Biochemist: The target is TusB, a subunit of a sulfurtransferase complex, here from Acinetobacter; the chain may be one domain of it. The binder is a 76-residue helical minibinder, and its starting design is our first baseline.
Target sequence: MLISTLFLIQSDYSSASTKLVQLQPLLQCSDSVVLMGDAVLHAQHDALQHVERLYVLDTDAALLTPQLPTHIQVISYAQFADICLAHTRCMSIK
Starting binder sequence: SKEEVEREIIEIKEEIKRLVREEIIESEQAEAYKIILDYASIRAGDGQSLEALREVKEILEKILEELRRLREEALQ

Structure prediction before any mutation:
């Protein structure tokens, strides 16, 4: 079984940048990142530039309404559930 | 209905707790289900449409099917 980790970034805005920097060296190509709540405001953070599977829930995407980064996929709750269940493990970064 | 969805969410959360206690799933796997269920509560909550309730119900059934499969595999 291939290990794939889904990282859920649930940190508040002020701490999320540090958490993303700490996460960056741990990311493997099979991994995915979901930005949640106020963490979505870090969508253009340098640590996320090379993440192929970067998601934001449609309910959180409203925080990005004037600007949507091109490499982020906005997903429905149904897609979010499918993504969670497709990974071998899930880690919440708070 | 909204009330049925909320009861089902509670029941699934309790089953997940049992699966962790029985060591059928790891706490890191349980975290994914917990996050999905927390968002299900929000989606099914105040001001949500009938369509949102249907979406949540479909996801809850997917989770239930997966949990049943995991329990069956543990029984060998």
């Amino acid at each position: 079984m291939l290990i794939s980790t889904l990282f859920l970034i649930q940190s508040d805005y002020s701490s999320a940048s540090t958490k993303l920097v700490q996460l960056q060296p741990l990311l493997q190509c099979s991994d995915s990142v979901v930005l949640m709540g106020d963490a979505v405001l870090h969508a253009q953070h340098d640590a996320l530039q090379h993440v192929e599977r970067l998601y934001v829930l449609d309910t959180d995407a409203a925080l990005l309404t004037p600007q949507l980064p091109t490499h982020i996929q906005v997903i429905s709750y149904a897609q979010f559930a499918d993504i969670c269940l497709a990974h071998t493990r899930c880690m919440s970064i708070k | 209905s909204k009330e049925e969805v909320e009861r089902e969410i509670i029941e699934i959360k309790e089953e997940i707790k049992r699966l962790v206690r029985e060591e059928i799933i790891e706490s890191e796997q349980a975290e994914a289900y917990k996050i999905i269920l927390d968002y299900a509560s929000i989606r099914a909550g105040d001001g949500q449409s009938l369509e949102a309730l249907r979406e949540v119900k479909e996801i809850l059934e997917k989770i239930l099917e997966e949990l049943r499969r995991l329990r069956e595999e543990a029984l060998q």
What does the site look like?

Structural biologist: It is a greasy patch with charged edges. Target residues Y77, A78, A81, C84 and L85 line its helical side, with L8, M36, L57 and F80 nearby. D58 and D82 add negative charge, R89 adds positive charge, and the stretch from T88 to S92 offers backbone and polar groups. Binder helix 2 covers most of this, and helix 3 covers Y77, A78, A81 and D82. Both the structures and the binding effects are computed, by scoring modelled interfaces, and not measured.

Biochemist: Start with E28I in binder helix 2. E28 only grazes target R89 and C90. What does isoleucine do?

Structural biologist: It is predicted to be very harmful, so the baseline stays. The model finds no reliable placement for I28. One possible reason is that isoleucine gives up a negative charge close to the positive R89.

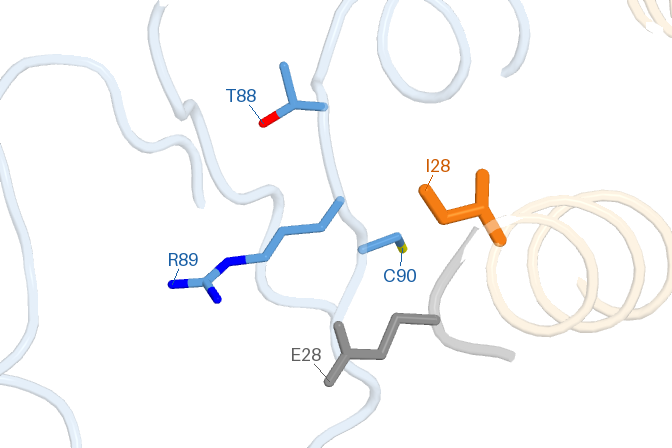
E28I laid onto the earlier design's pose, near target residues T88, R89 and C90; the old side chain is gray, the new one orange and the target's residues blue. In every panel, a dashed line is a polar contact in that particular model; the text counts only contacts that most of the models share.

Biochemist: Next is V56I in helix 3, where V56 lightly touches target Y77. Does one more carbon matter?

Structural biologist: The mutant is predicted to be harmless, no better than the baseline, which we keep. I56 holds no lasting contact, and neighbouring binder E55 loses its contact with Y77 and its hydrogen bond to the backbone of A78. Those losses would suggest a penalty, so the contacts don't explain the result.

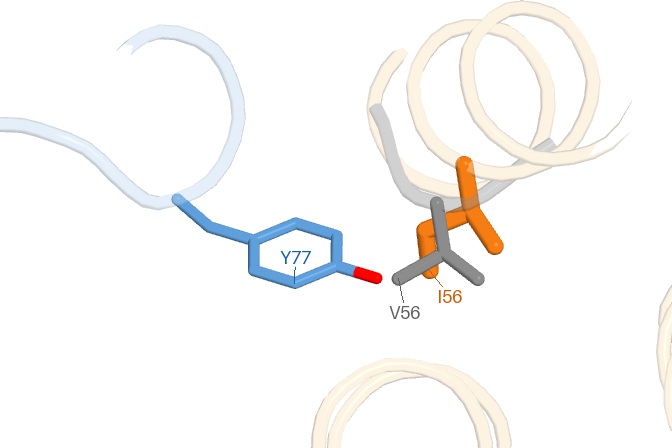
V56I beside target residue Y77.

Biochemist: Now a triple mutant, I12L/Q29H/A32G. I12, in helix 1, has no lasting target contact; in helix 2, Q29 brushes T88 and A32 sits against C90.

Structural biologist: The modelled interface deteriorates, and the baseline stands. None of the three new residues is placed with confidence. The substitutions came together, so none can be singled out for blame.

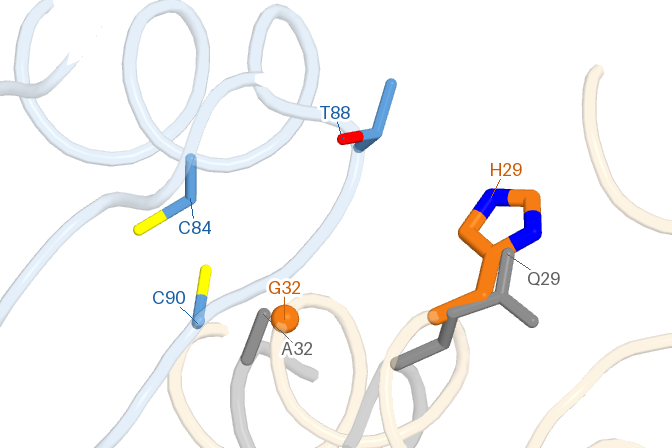
A32G and Q29H, with target residues C84, T88 and C90.

Biochemist: I35V, in helix 2, trims a side chain that rests on target L8 and F80. What happens?

Structural biologist: No real change is predicted, so the baseline is kept. V35 still reaches L8 and F80, probably because valine is also greasy and only slightly smaller. Elsewhere, binder E28 gains a backbone-to-backbone hydrogen bond with C90, and E31 gains a hydrogen bond to S92.

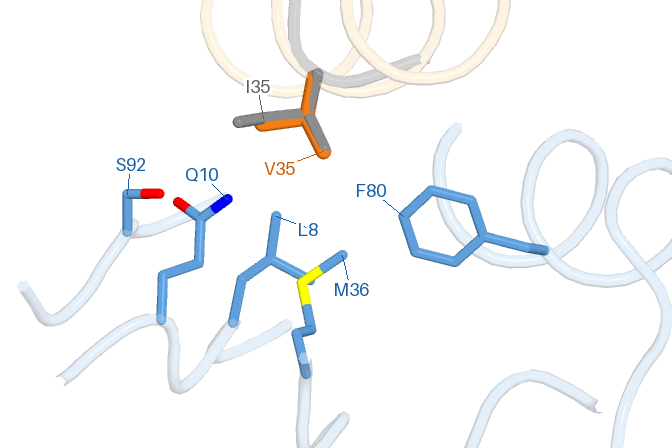
I35V, with target residues L8, Q10, M36, F80 and S92.

Biochemist: The double mutant E31L/E55F replaces two glutamates. E31, in helix 2, has slight contact with C90 and S92. E55, in helix 3, lies against Y77 and A78, and its side chain hydrogen-bonds to the backbone of A78.

Structural biologist: Together they are predicted to be very harmful, and the baseline survives. Neither new side chain has a trustworthy position. Leucine and phenylalanine side chains can't form hydrogen bonds like glutamate's, which may contribute, but the pair doesn't show which change matters more.

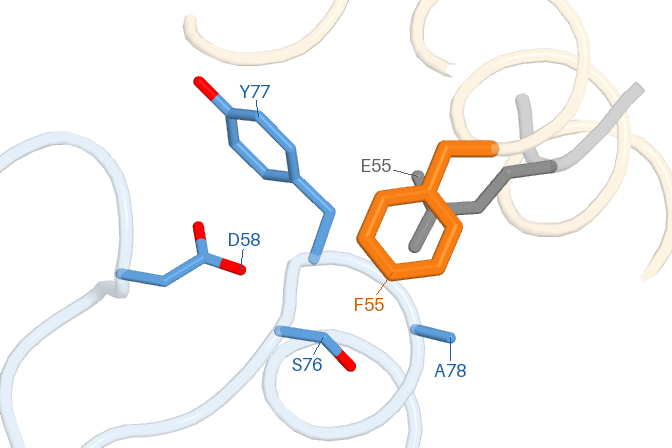
E55F, with target residues D58, S76, Y77 and A78.

Biochemist: Take A32V alone, then. A32 touches target C90; does valine fit?

Structural biologist: It is predicted to be harmless, without a gain, so the baseline doesn't move. V32 contacts both C84 and C90, and there seems to be room for this modest increase in size.

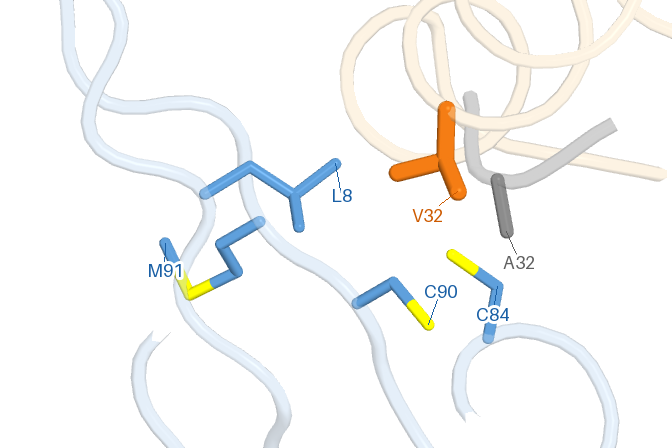
A32V, with target residues L8, C84, C90 and M91.

Biochemist: R43Y, in helix 2, is a bigger chemical change. R43 forms a salt bridge with target D58 and also lies on Y77.

Structural biologist: Even so, the mutant is predicted to be neutral, and the baseline holds. The salt bridge goes, but Y43 remains on Y77. Binder A40 gains contact with Y77 while E55 loses its own. Contact between two aromatic side chains may offset the lost charge pairing.

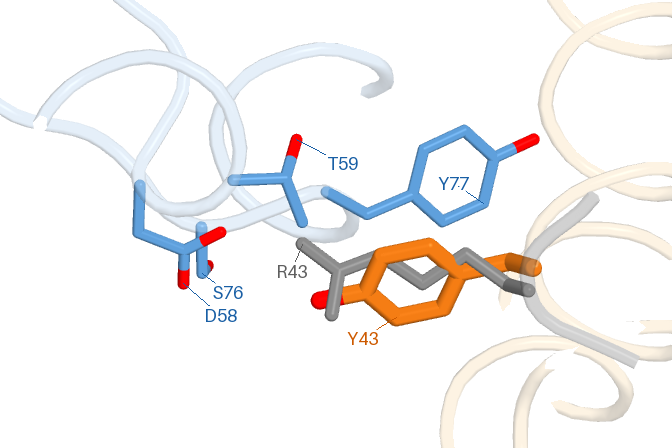
R43Y, with target residues D58, T59, S76 and Y77.

Biochemist: What about A32Y/L37F? Both are in helix 2: A32 contacts C90, while L37 has no steady contact with the target.

Structural biologist: The modelled interface deteriorates severely, so we stay with the baseline. The model is unsure of both new side chains. Tyrosine is far larger than alanine and may crowd the site near C90, though L37F could share the blame.

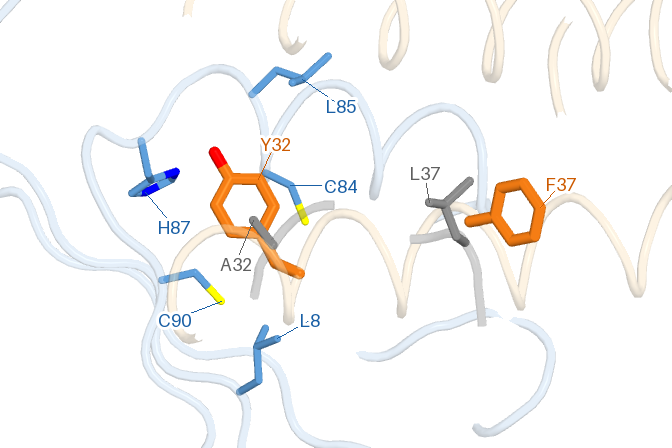
A32Y and L37F, with target residues L8, C84, L85, H87 and C90.

Biochemist: L37Y then tests position 37 by itself, again starting from a leucine that doesn't hold on to the target.

Structural biologist: It is predicted to be harmful, and the baseline remains. Y37 has no confident placement. As L37 makes no steady contact with TusB, the interface contacts don't explain the loss.

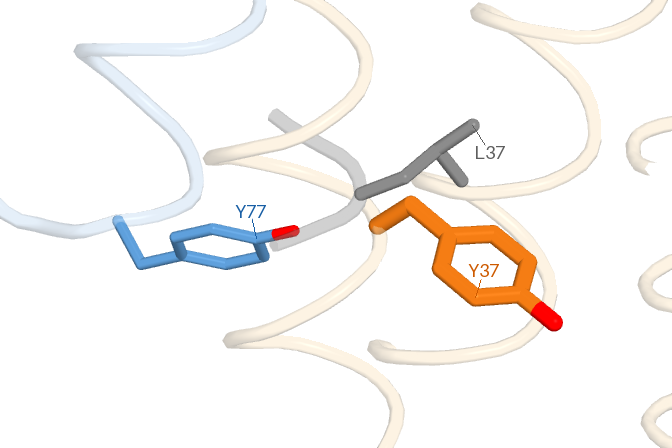
L37Y, with target residue Y77.

Biochemist: The next mutant, A32G/I59V, shortens two side chains. A32 touches C90 from helix 2; I59, in helix 3, sits on Y77, A78 and A81.

Structural biologist: This pair is predicted to be very helpful and becomes the new baseline. V59 keeps all three contacts, while G32 only skims C90. Binder E28 gains a backbone-to-backbone hydrogen bond with C90, and E66 reaches L85 as I36 lets go of it. Smaller side chains may allow a closer fit, but the credit can't be divided between them.

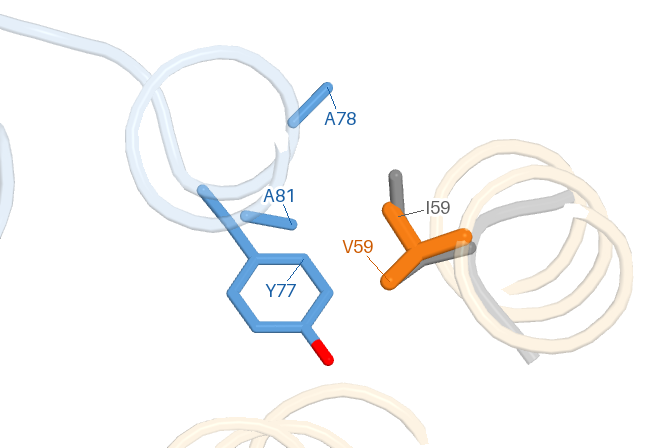
I59V, with target residues Y77, A78 and A81.

Biochemist: On that baseline, E55L revisits the glutamate that contacts Y77 and A78 and hydrogen-bonds to the A78 backbone.

Structural biologist: The mutant is predicted to be very harmful, so the baseline is unchanged. L55 just grazes A78. Here the substitution stands alone, and the likely reason is that leucine's side chain cannot replace the hydrogen bond.

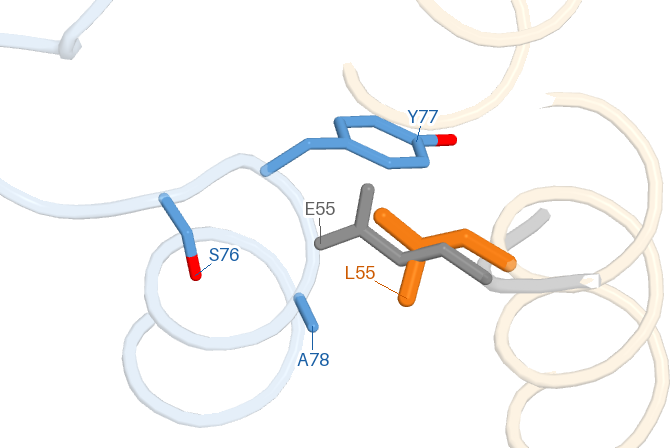
E55L, with target residues S76, Y77 and A78.

Biochemist: I35V comes back on this new background. I35 still rests on L8 and F80.

Structural biologist: This time it is predicted to be helpful, and it joins the baseline. V35 keeps both contacts. Binder E31 gains a hydrogen bond to S92, while E66 loses L85. The new hydrogen bond may help, but a similar one appeared when I35V was neutral, so the background seems to matter.

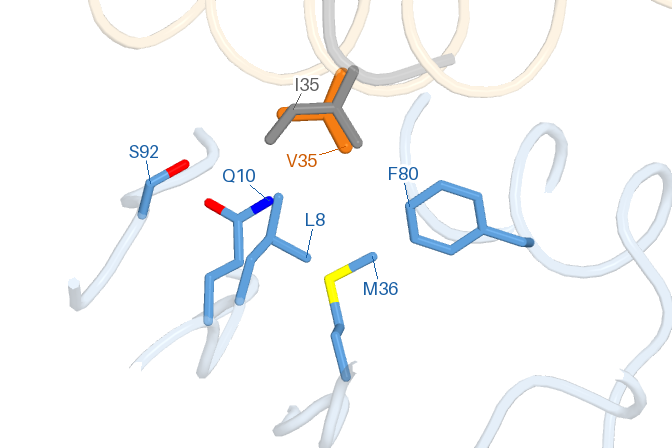
I35V on the updated baseline, with target residues L8, Q10, M36, F80 and S92.

Biochemist: E31R now reverses a charge. E31 touches C90 and hydrogen-bonds to S92.

Structural biologist: The modelled interface deteriorates, and the baseline is retained. R31 lies against S92 but loses the hydrogen bond and the C90 contact, a plausible cause. E66 recovers its contact with L85, evidently not enough to compensate.

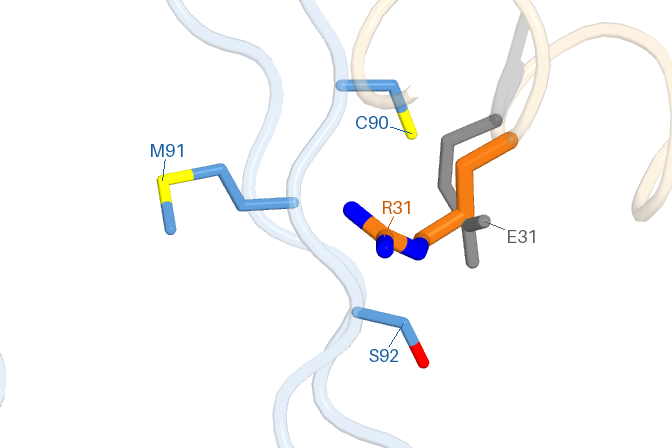
E31R, with target residues C90, M91 and S92.

Biochemist: V59F puts an aromatic ring where V59 contacts Y77, A78 and A81.

Structural biologist: It is predicted to be very harmful, so V59 stays in the baseline. The model can't place F59 with confidence. The ring is probably too bulky for a spot that accepts valine or isoleucine.

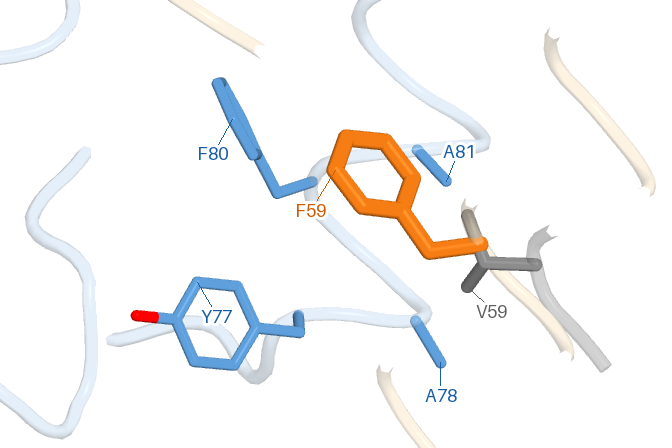
V59F, with target residues Y77, A78, F80 and A81.

Biochemist: Q29H returns, now without I12L. Q29 has only a passing contact with T88.

Structural biologist: The modelled interface improves, and H29 enters the baseline. Histidine makes a fuller contact with T88, and binder V35 also reaches M36. The larger side chain may simply cover T88 better.

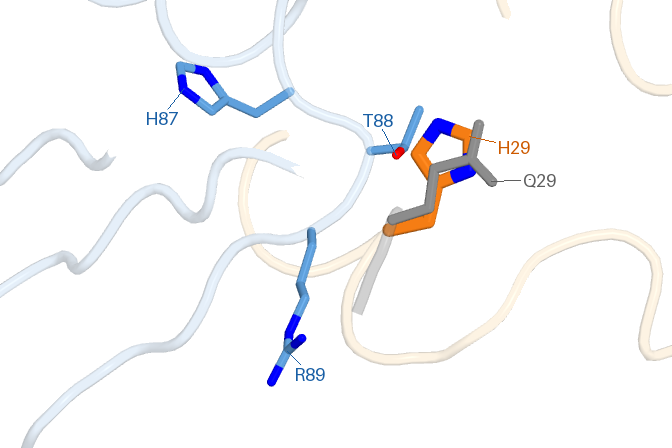
Q29H, with target residues H87, T88 and R89.

Biochemist: Then E3R/Y39E/V56I. E3, in helix 1, makes no steady target contact; Y39, in helix 2, lies on M36, L57 and Y77; V56, in helix 3, brushes Y77.

Structural biologist: The trio is predicted to be helpful and becomes the baseline. R3 still has no steady contact. E39 keeps L57 and Y77 but drops M36, and I56 now sits on Y77. Binder R43 gains a salt bridge with D58, H29 a backbone-to-backbone hydrogen bond with T88, and I36 a contact with L85. V35 loses M36, and V59 loses A78. The added polar contacts may explain the gain, but not which substitution brings it.

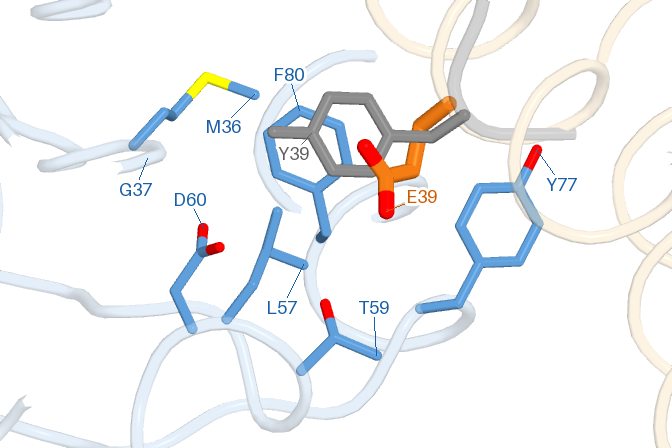
Y39E, with target residues M36, G37, L57, T59, D60, Y77 and F80.

Biochemist: E28L/G32A/R43K changes three helix 2 positions. E28 contacts R89 and shares a backbone hydrogen bond with C90; G32 skims C84 and C90; R43 pairs with D58, hydrogen-bonds to T59 and lies on T59 and Y77.

Structural biologist: Together they are predicted to be very harmful, so the baseline stands. L28 still touches R89 but loses the C90 hydrogen bond. A32 contacts C84. K43 keeps only Y77, and H29 loses T88. The lost polar contacts probably hurt, though no single substitution can be held responsible.

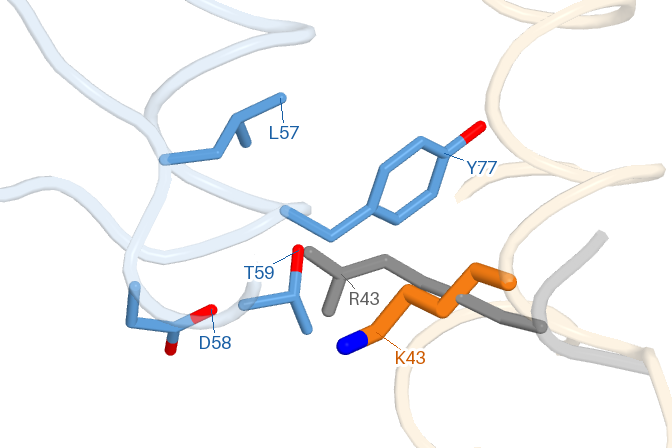
R43K, with target residues L57, D58, T59 and Y77.

Biochemist: So which design is the overall best?

Structural biologist: The baseline carrying E3R, Q29H, A32G, I35V, Y39E, V56I and I59V. It is predicted to be far better than the start, with a confident modelled interface.
Final binder sequence: SKREVEREIIEIKEEIKRLVREEIIESEHAEGYKVILDEASIRAGDGQSLEALREIKEVLEKILEELRRLREEALQ

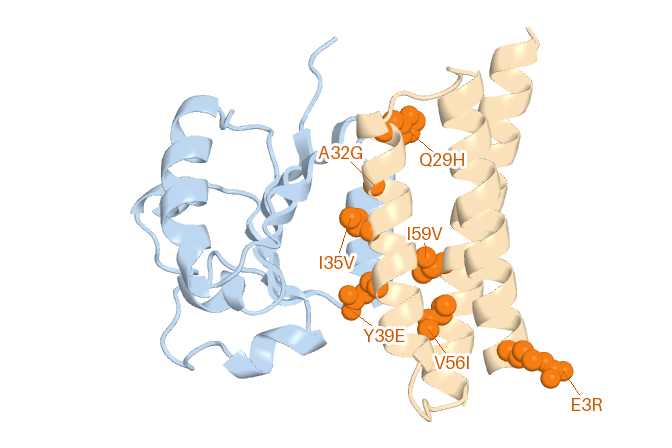
The whole final complex, with the target pale blue, the binder pale orange and the side chains that differ from the start as orange spheres.

Biochemist: What does this target want from a binder?

Structural biologist: The predictions favor compact, greasy side chains over the patch: valine at 35, and valine or isoleucine at 59, where phenylalanine fails. I36 and Y33 also cover the patch, on target residues such as Y77 and L85, but were never varied.

Biochemist: And the polar positions?

Structural biologist: They favor glutamate at 28, 31 and 55, near target R89, S92 and the A78 backbone; greasy replacements there fare badly, alone or in combination. Histidine at 29 suits T88. Arginine at 43 can pair with D58, yet tyrosine was neutral in the starting design, so that charge isn't strictly required. K62 pairs with D82, but is untested.

Biochemist: What should a designer avoid?

Structural biologist: Bulk at 59, probably bulk at 32, and tyrosine at 37, even though L37 makes no steady target contact. Glycine at 32 appears in the best design, but its own effect is never isolated, and the same goes for the changes at 3, 39 and 56 as a group. I35V also shows that a substitution can be neutral in one background and helpful in another, so a neutral result is worth retesting once the surroundings change.